Side-chain replacements in a minibinder against a recombinase family protein

The target is a recombinase family protein from Actinomycetes, possibly a single domain of it: MRAFIYTRNASPSSEERDWQYEQCKTAAEEHHYEVIGTAHDNGHERSGLATLIEQLRTRDIDIVFTTDHATLGPTISALAAMVDEIHRNGAQLLTCAEPPLPASVTKMLVKFAQGHLDTPH

The starting minibinder: GIELEADPAGTRIRADISLADPARANETAALGEPDDRDRLVVLVVTAVDGALRLQLYVIERDADRRRIETDVPNPSNSLTAEFDLPAGSVRVR

Predicted complex (target, then binder):
């Protein structure tokens, strides 16, 4: 399986970036996943996120690693949009410093992004 | 089905749960509040060992996630749950 690592700091810090990357790389190695790329953003930068989206759409990425869900976005709308983008491209989000959300909760995040929250099981 | 509603202050979530067969329940509902509270609330209702398991996930800005859970023994096909988010508690009737 092929993995992509995304890291994000609120303010520039090479130590925080390196810690996030090493956490995700260690998790990928434990799963025997190949890390094929990485991207990062500081503060309100979006170029790293744009790189992730480009790679999701043009390459066969199976796994996106972050340390926490908040890494993908500071708002629920931003998080939901990125989870939806990951899923639309046949990939899965794994958080290596935070317990994973159940599949049923992740499905609701995707529906939230799509405007379909009132759909029953 | 599940109907979710938040009170005006956004501190309580009411769930009205109607199930055709509580012994086979596997339903999920969500309530999103992007404008005011930037919060997603998800209720998962599953049948477990003769009980209903109610699990409410509260996902907020900055990835502060909480789970409020209870098991309801001998469930009927119609019940109401009220979740108190600050207290982290639930009352079922």
């Amino acid at each position: 399986m092929r993995a992509f690592i995304y890291t994000r700091n609120a303010s520039p810090s090479s130590e925080e970036r390196d810690w996030q990357y090493e956490q995700c790389k260690t998790a990928a190695e434990e799963h025997h996943y190949e890390v094929i790329g990485t991207a990062h953003d500081n503060g309100h930068e979006r170029s790293g996120l744009a790189t992730l989206i480009e790679q999701l759409r043009t390459r066969d990425i199976d796994i996106v690693f972050t340390t926490d869900h908040a890494t993908l976005g500071p708002t629920i709308s931003a998080l939901a949009a990125m989870v939806d983008e990951i899923h639309r491209n046949g990939a899965q989000l794994l958080t290596c410093a935070e317990p994973p959300l159940p599949a049923s909760v992740t499905k609701m995040l995707v529906k939230f992004a799509q405007g379909h929250l009132d759909t029953p099981h | 089905g599940i109907e979710l509603e938040a009170d005006p202050a956004g501190t309580r979530i009411r769930a009205d749960i109607s199930l055709a067969d509580p012994a086979r329940a596997n339903e999920t509902a969500a309530l999103g509040e992007p404008d005011d509270r930037d919060r997603l609330v998800v209720l998962v209702v599953t049948a477990v060992d003769g009980a209903l398991r109610l699990q409410l996930y509260v996902i907020e800005r900055d990835a502060d996630r909480r789970r409020i859970e209870t098991d309801v023994p001998n469930p009927s096909n119609s019940l109401t749950a009220e979740f108190d988010l600050p207290a982290g508690s639930v009352r079922v009737r």

All structures are computed, and each change in binding reflects how a model judges the mutant's interface, not a measurement.

1. Q: Binder Arg65 lies against target His69 and Leu101, forms a salt bridge with Glu98 and hydrogen-bonds to the Pro99 backbone. What does Arg65Val do? A: It is predicted to stabilize the complex, and this mutant becomes the incumbent, the design to beat. Valine still touches His69 and Leu101, and its backbone hydrogen-bonds to Glu98. A compact, strand-favoring hydrophobic residue probably suits this spot better than a flexible, charged one.

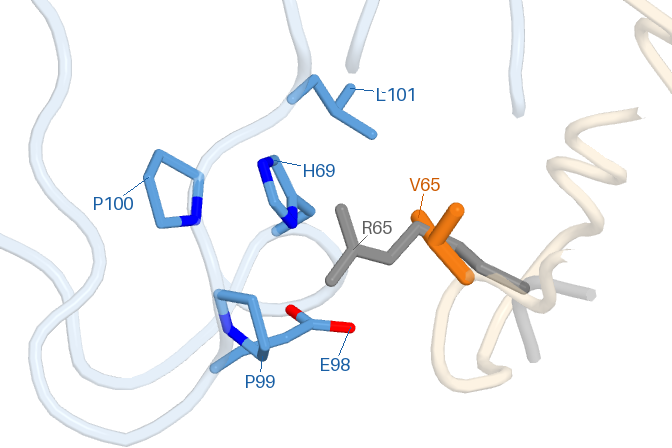
Arg65Val beside target His69, Glu98, Pro99, Pro100 and Leu101, with the old side chain gray, the new one orange and target residues blue. Dashes in these pictures mark polar contacts in a single prediction; the text goes by what most predictions agree on, which may be fewer bonds.

2. Q: Ala25, in a binder loop, has no lasting contact with the target. Does Ala25Pro matter? A: Predicted stability is about the same, so the incumbent stays. Proline finds no partner either, and the loop seems to tolerate its rigidity.

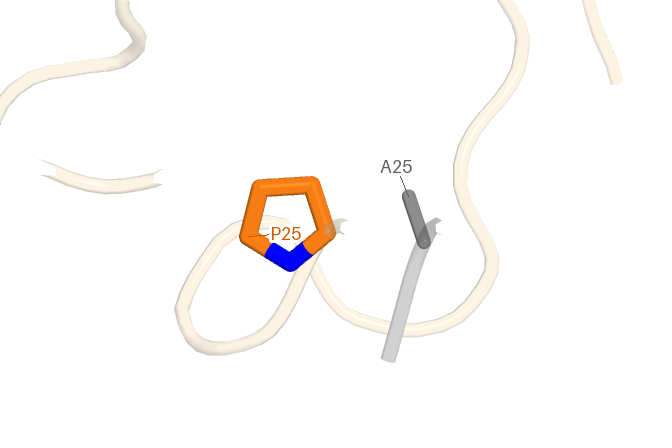
Ala25Pro, with no target residue near enough to draw.

3. Q: Binder Tyr57 rests on target Leu101, Pro102 and Val105. What follows from Tyr57Leu? A: The model predicts strong destabilization, and tyrosine stays. The mutant cannot be placed reliably on the target, perhaps because leucine cannot cover the hydrophobic patch that the ring spans.

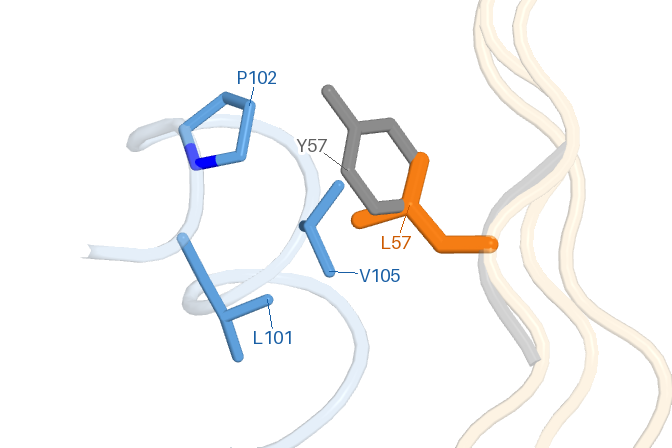
Tyr57Leu laid onto the incumbent's pose, with target Leu101, Pro102 and Val105.

4. Q: Val42, on a binder strand, meets Val105 and Met108 on a target helix. How does Val42Met fare? A: It is predicted to destabilize the complex greatly and is dropped. No dependable binding arrangement emerges, which suggests too little room for a longer side chain between strand and helix.

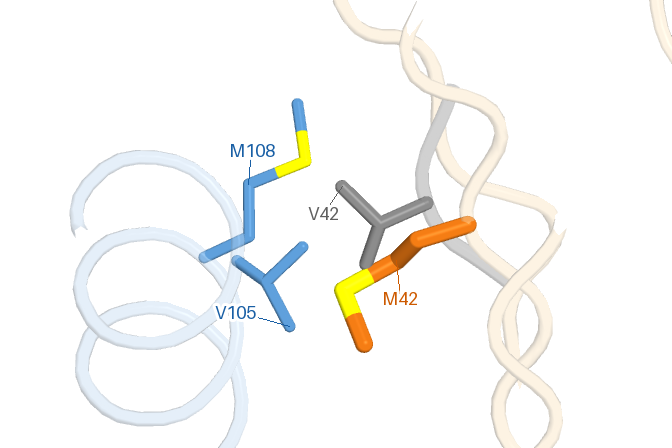
Val42Met with target Val105 and Met108.

5. Q: Binder Asp64 sits near target Glu98, another negative charge. What comes of Asp64Gly? A: The predicted complex is about as stable as before, and the incumbent stands. Glycine makes no lasting contact, and binder Val65 loses its hydrogen bond to Glu98. That loss, or a looser strand, may offset the relief from repulsion.

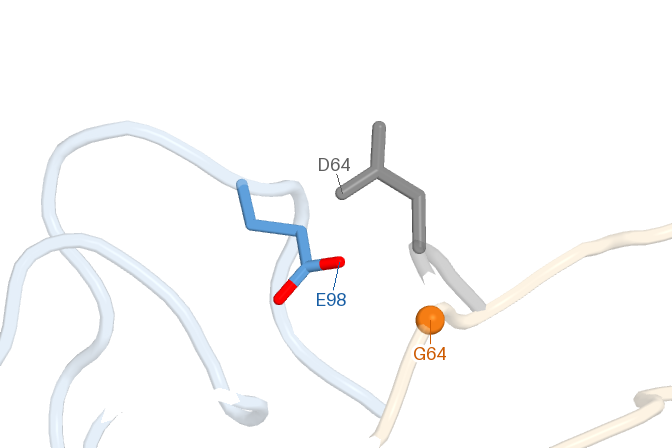
Asp64Gly with target Glu98.

6. Q: Binder loop residue Arg37 has no regular partner on the target. What about Arg37Val? A: Little change in stability is predicted, and the replacement is not kept. The binder shifts, with valine touching target Phe112 and making a backbone hydrogen bond to His116. Binder Ala30 and Val65 lose contacts, possibly cancelling the gain.

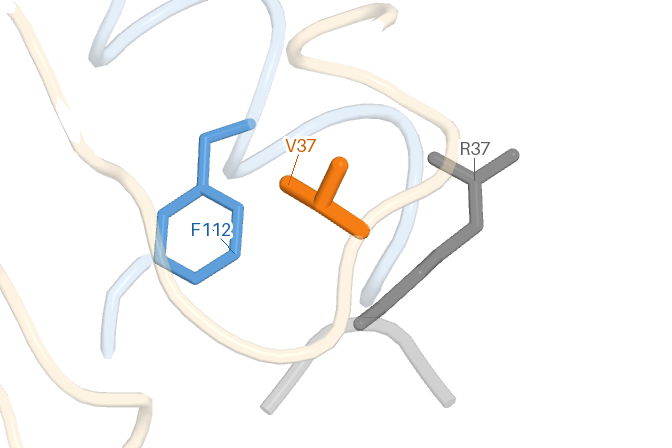
Arg37Val with target Phe112, the old binder laid onto the new pose.

7. Q: Binder strand residue Glu60 only grazes target Ile76. What happens with Glu60Asp? A: A large stabilization is predicted, making this the incumbent. Aspartate also just grazes Ile76, but binder Arg61 gains a backbone-to-backbone hydrogen bond with that residue, and binder Ala63 settles against target Ala70 and Leu79, although the Val65 bond to Glu98 goes. The benefit is probably indirect, with the shorter side chain letting its neighbors seat better.

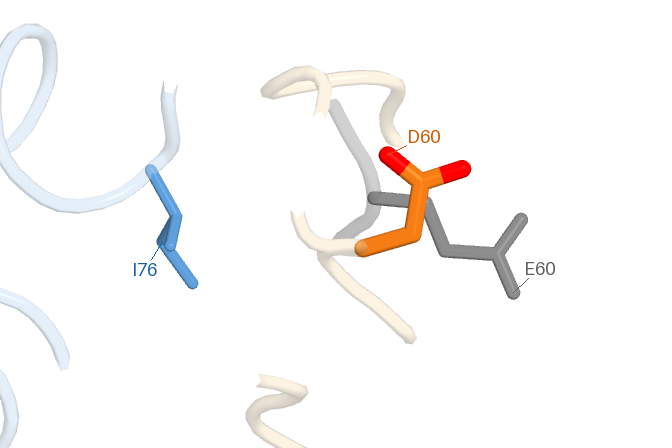
Glu60Asp with target Ile76.

8. Q: Binder Thr28 touches target Ser104 and Met108, hydrogen-bonding to the serine. What does Thr28Leu bring? A: The replacement is predicted to destabilize the complex sharply and is discarded. Leucine reaches both residues but lacks the hydrogen bond, and binder Pro34 leaves target Phe112. Both added bulk and the missing hydroxyl may contribute.

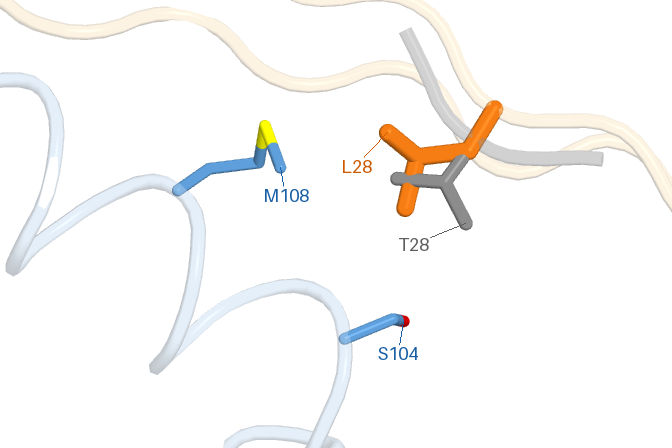
Thr28Leu with target Ser104 and Met108.

9. Q: On the same binder strand, Ala30 nestles against target Met108 and Leu117. How does Ala30Ile compare? A: The modelled complex is much less stable, so alanine remains. Isoleucine holds no steady contact, while binder Thr28 loses Met108 and Pro34 loses Phe112. The branched side chain likely props this edge of the interface open.

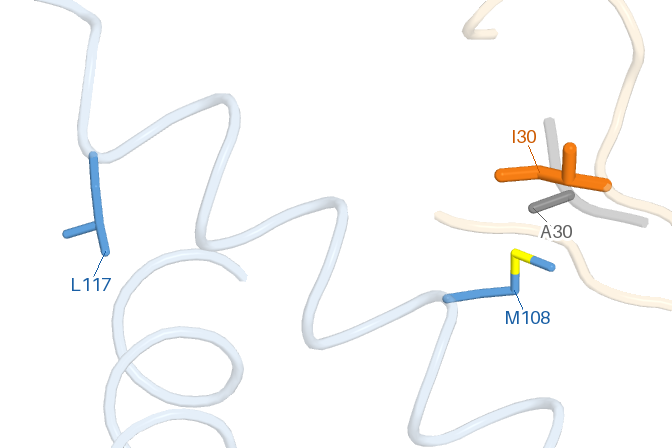
Ala30Ile with target Met108 and Leu117.

10. Q: Binder Asp64 still lies near the like charge of target Glu98. What is the effect of Asp64Lys? A: This mutant is predicted to stabilize the complex and takes over as incumbent. Lysine only brushes Glu98, but binder Val65 regains its backbone hydrogen bond there. Since glycine made no difference in an earlier background, the gain may need a positive charge or better strand support, beyond removal of the acid.

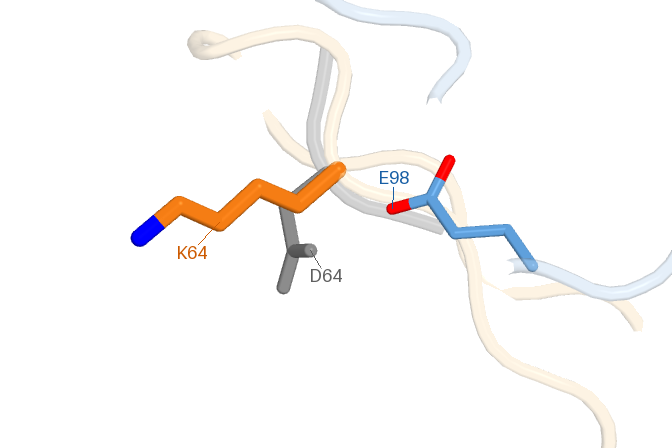
Asp64Lys with target Glu98.

11. Q: Binder Val65 contacts target His69 and Leu101, with its backbone bonded to Glu98. Where does Val65Gln lead? A: To a large predicted destabilization, so valine is retained. Glutamine keeps only Leu101, and binder Thr28, Ala63 and Arg67 also lose contacts. A longer polar side chain seems to seat this strand less well.

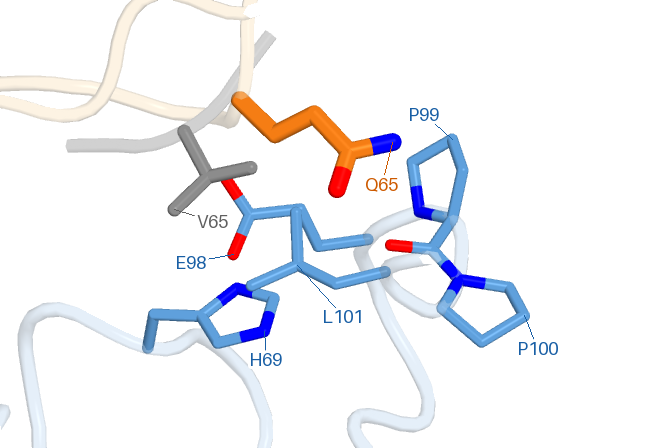
Val65Gln with target His69, Glu98, Pro99, Pro100 and Leu101.

12. Q: Binder Ala63 sits among target Ala70, Thr75 and Leu79. What does Ala63Gly change? A: It is expected to destabilize the complex severely, and the incumbent holds. Glycine merely skims the nearby surface, and binder Ile59 loses target Leu101. The alanine methyl probably fills a small hollow, and glycine may also loosen the strand.

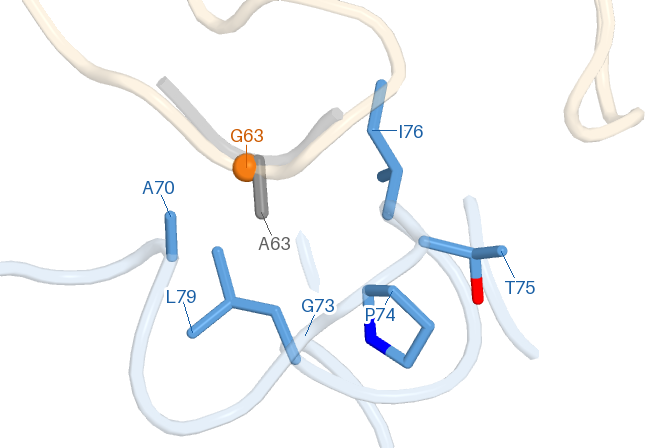
Ala63Gly with target Ala70, Gly73, Pro74, Thr75, Ile76 and Leu79.

13. Q: With binder Val65 still engaging target His69, Leu101 and Glu98, what does the reversal Val65Arg do? A: Predicted stability falls steeply, and valine stays. Arginine touches Leu101 and hydrogen-bonds to the target backbone at Pro99 and Pro100, but does not recover its salt bridge, and binder Thr28, Tyr57 and Ala63 lose contacts. As with glutamine, a long polar residue appears to disturb the wider fit.

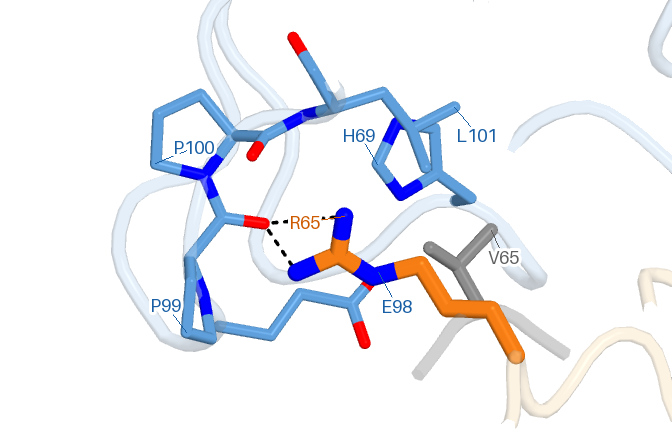
Val65Arg with target His69, Glu98, Pro99, Pro100 and Leu101.

14. Q: Binder loop residue Arg61 pairs its backbone with that of target Ile76. How does the complex respond to Arg61Tyr? A: The prediction is essentially unchanged, as is the incumbent. Tyrosine preserves the hydrogen bond and adds contact with target Thr75, while binder Val65 loses Leu101. The backbone seems to matter more here than the side chain.

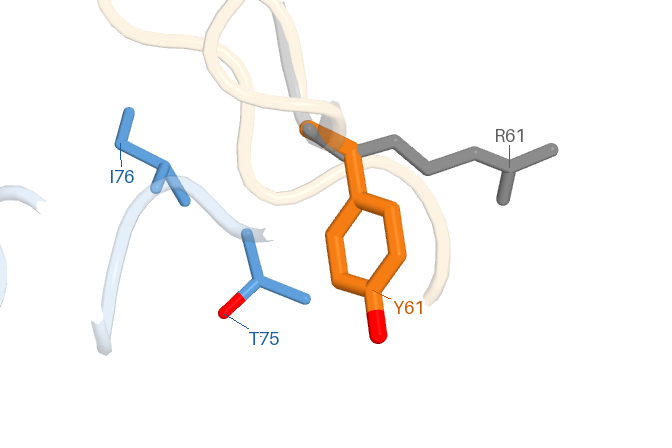
Arg61Tyr with target Thr75 and Ile76.

15. Q: Binder Val42 leans on target Val105 and Met108. What results from Val42Gly? A: It is predicted neither to stabilize nor to destabilize the complex appreciably, and is not adopted. Glycine gives up both contacts, while binder Ile59 picks up target Leu109. Taken with methionine, this suggests that crowding costs more here than a gap.

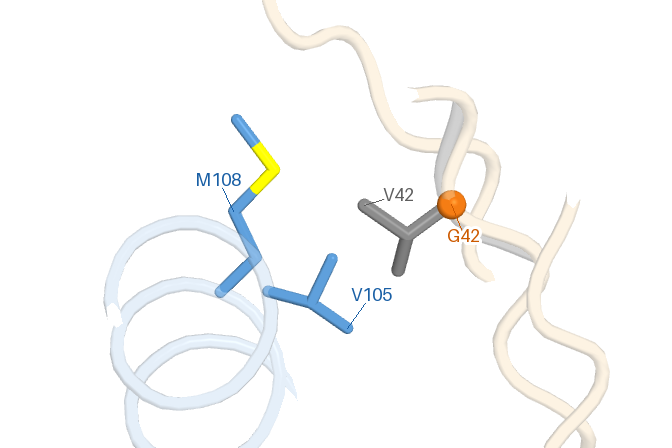
Val42Gly with target Val105 and Met108.

16. Q: Asn74, in a binder loop, makes no persistent target contact. Does Asn74Asp alter anything? A: Computed stability hardly moves, and asparagine stays. Aspartate is equally unengaged, so its charge is probably too distant to matter.

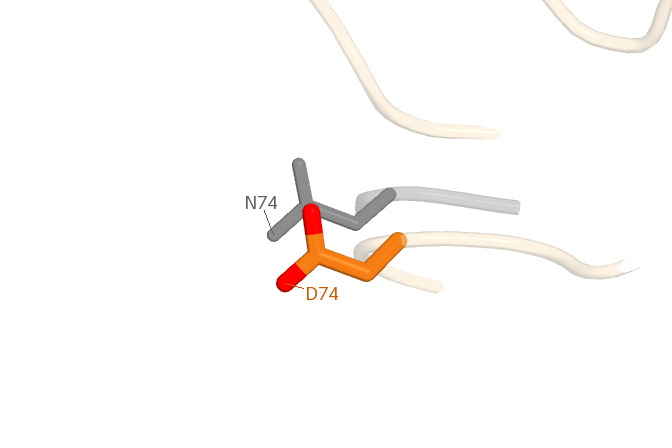
Asn74Asp, with no target residue close enough to show.

The best design overall carries Glu60Asp, Asp64Lys and Arg65Val, and is predicted to form a far more stable complex than the start, with a confidently modelled interface: GIELEADPAGTRIRADISLADPARANETAALGEPDDRDRLVVLVVTAVDGALRLQLYVIDRDAKVRRIETDVPNPSNSLTAEFDLPAGSVRVR

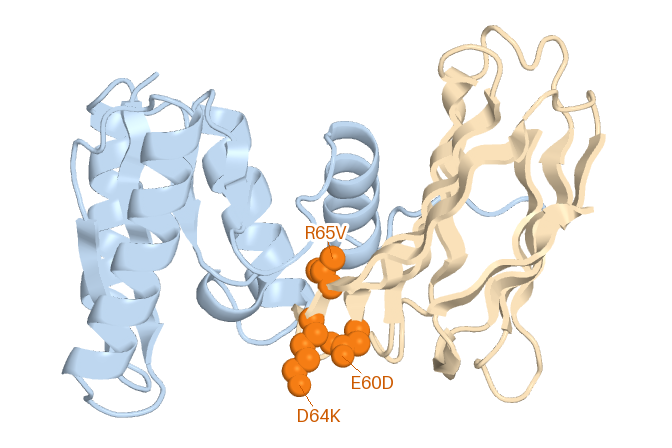
The whole final complex, with the target pale blue, the binder pale orange and the side chains from Glu60Asp, Asp64Lys and Arg65Val as orange spheres.

What does this target want from a binder? The predictions favor a closely fitted, largely hydrophobic strand surface: aromatic Tyr57 over target Leu101, Pro102 and Val105, compact Val65 against His69 and Leu101, and small, hydrogen-bonding Thr28 at Ser104. Alanine suits binder positions 30 and 63. Binder Pro34, Leu40, Ile59 and Arg67 also make contact, though their preferences are untested.

At the margin, the predictions favor aspartate at binder position 60, lysine at 64 near target Glu98, and a backbone at 61 placed to bond with target Ile76. They disfavor extra bulk at binder positions 28, 30 and 42, leucine in place of the ring at 57, glycine at 63 and long polar side chains at 65.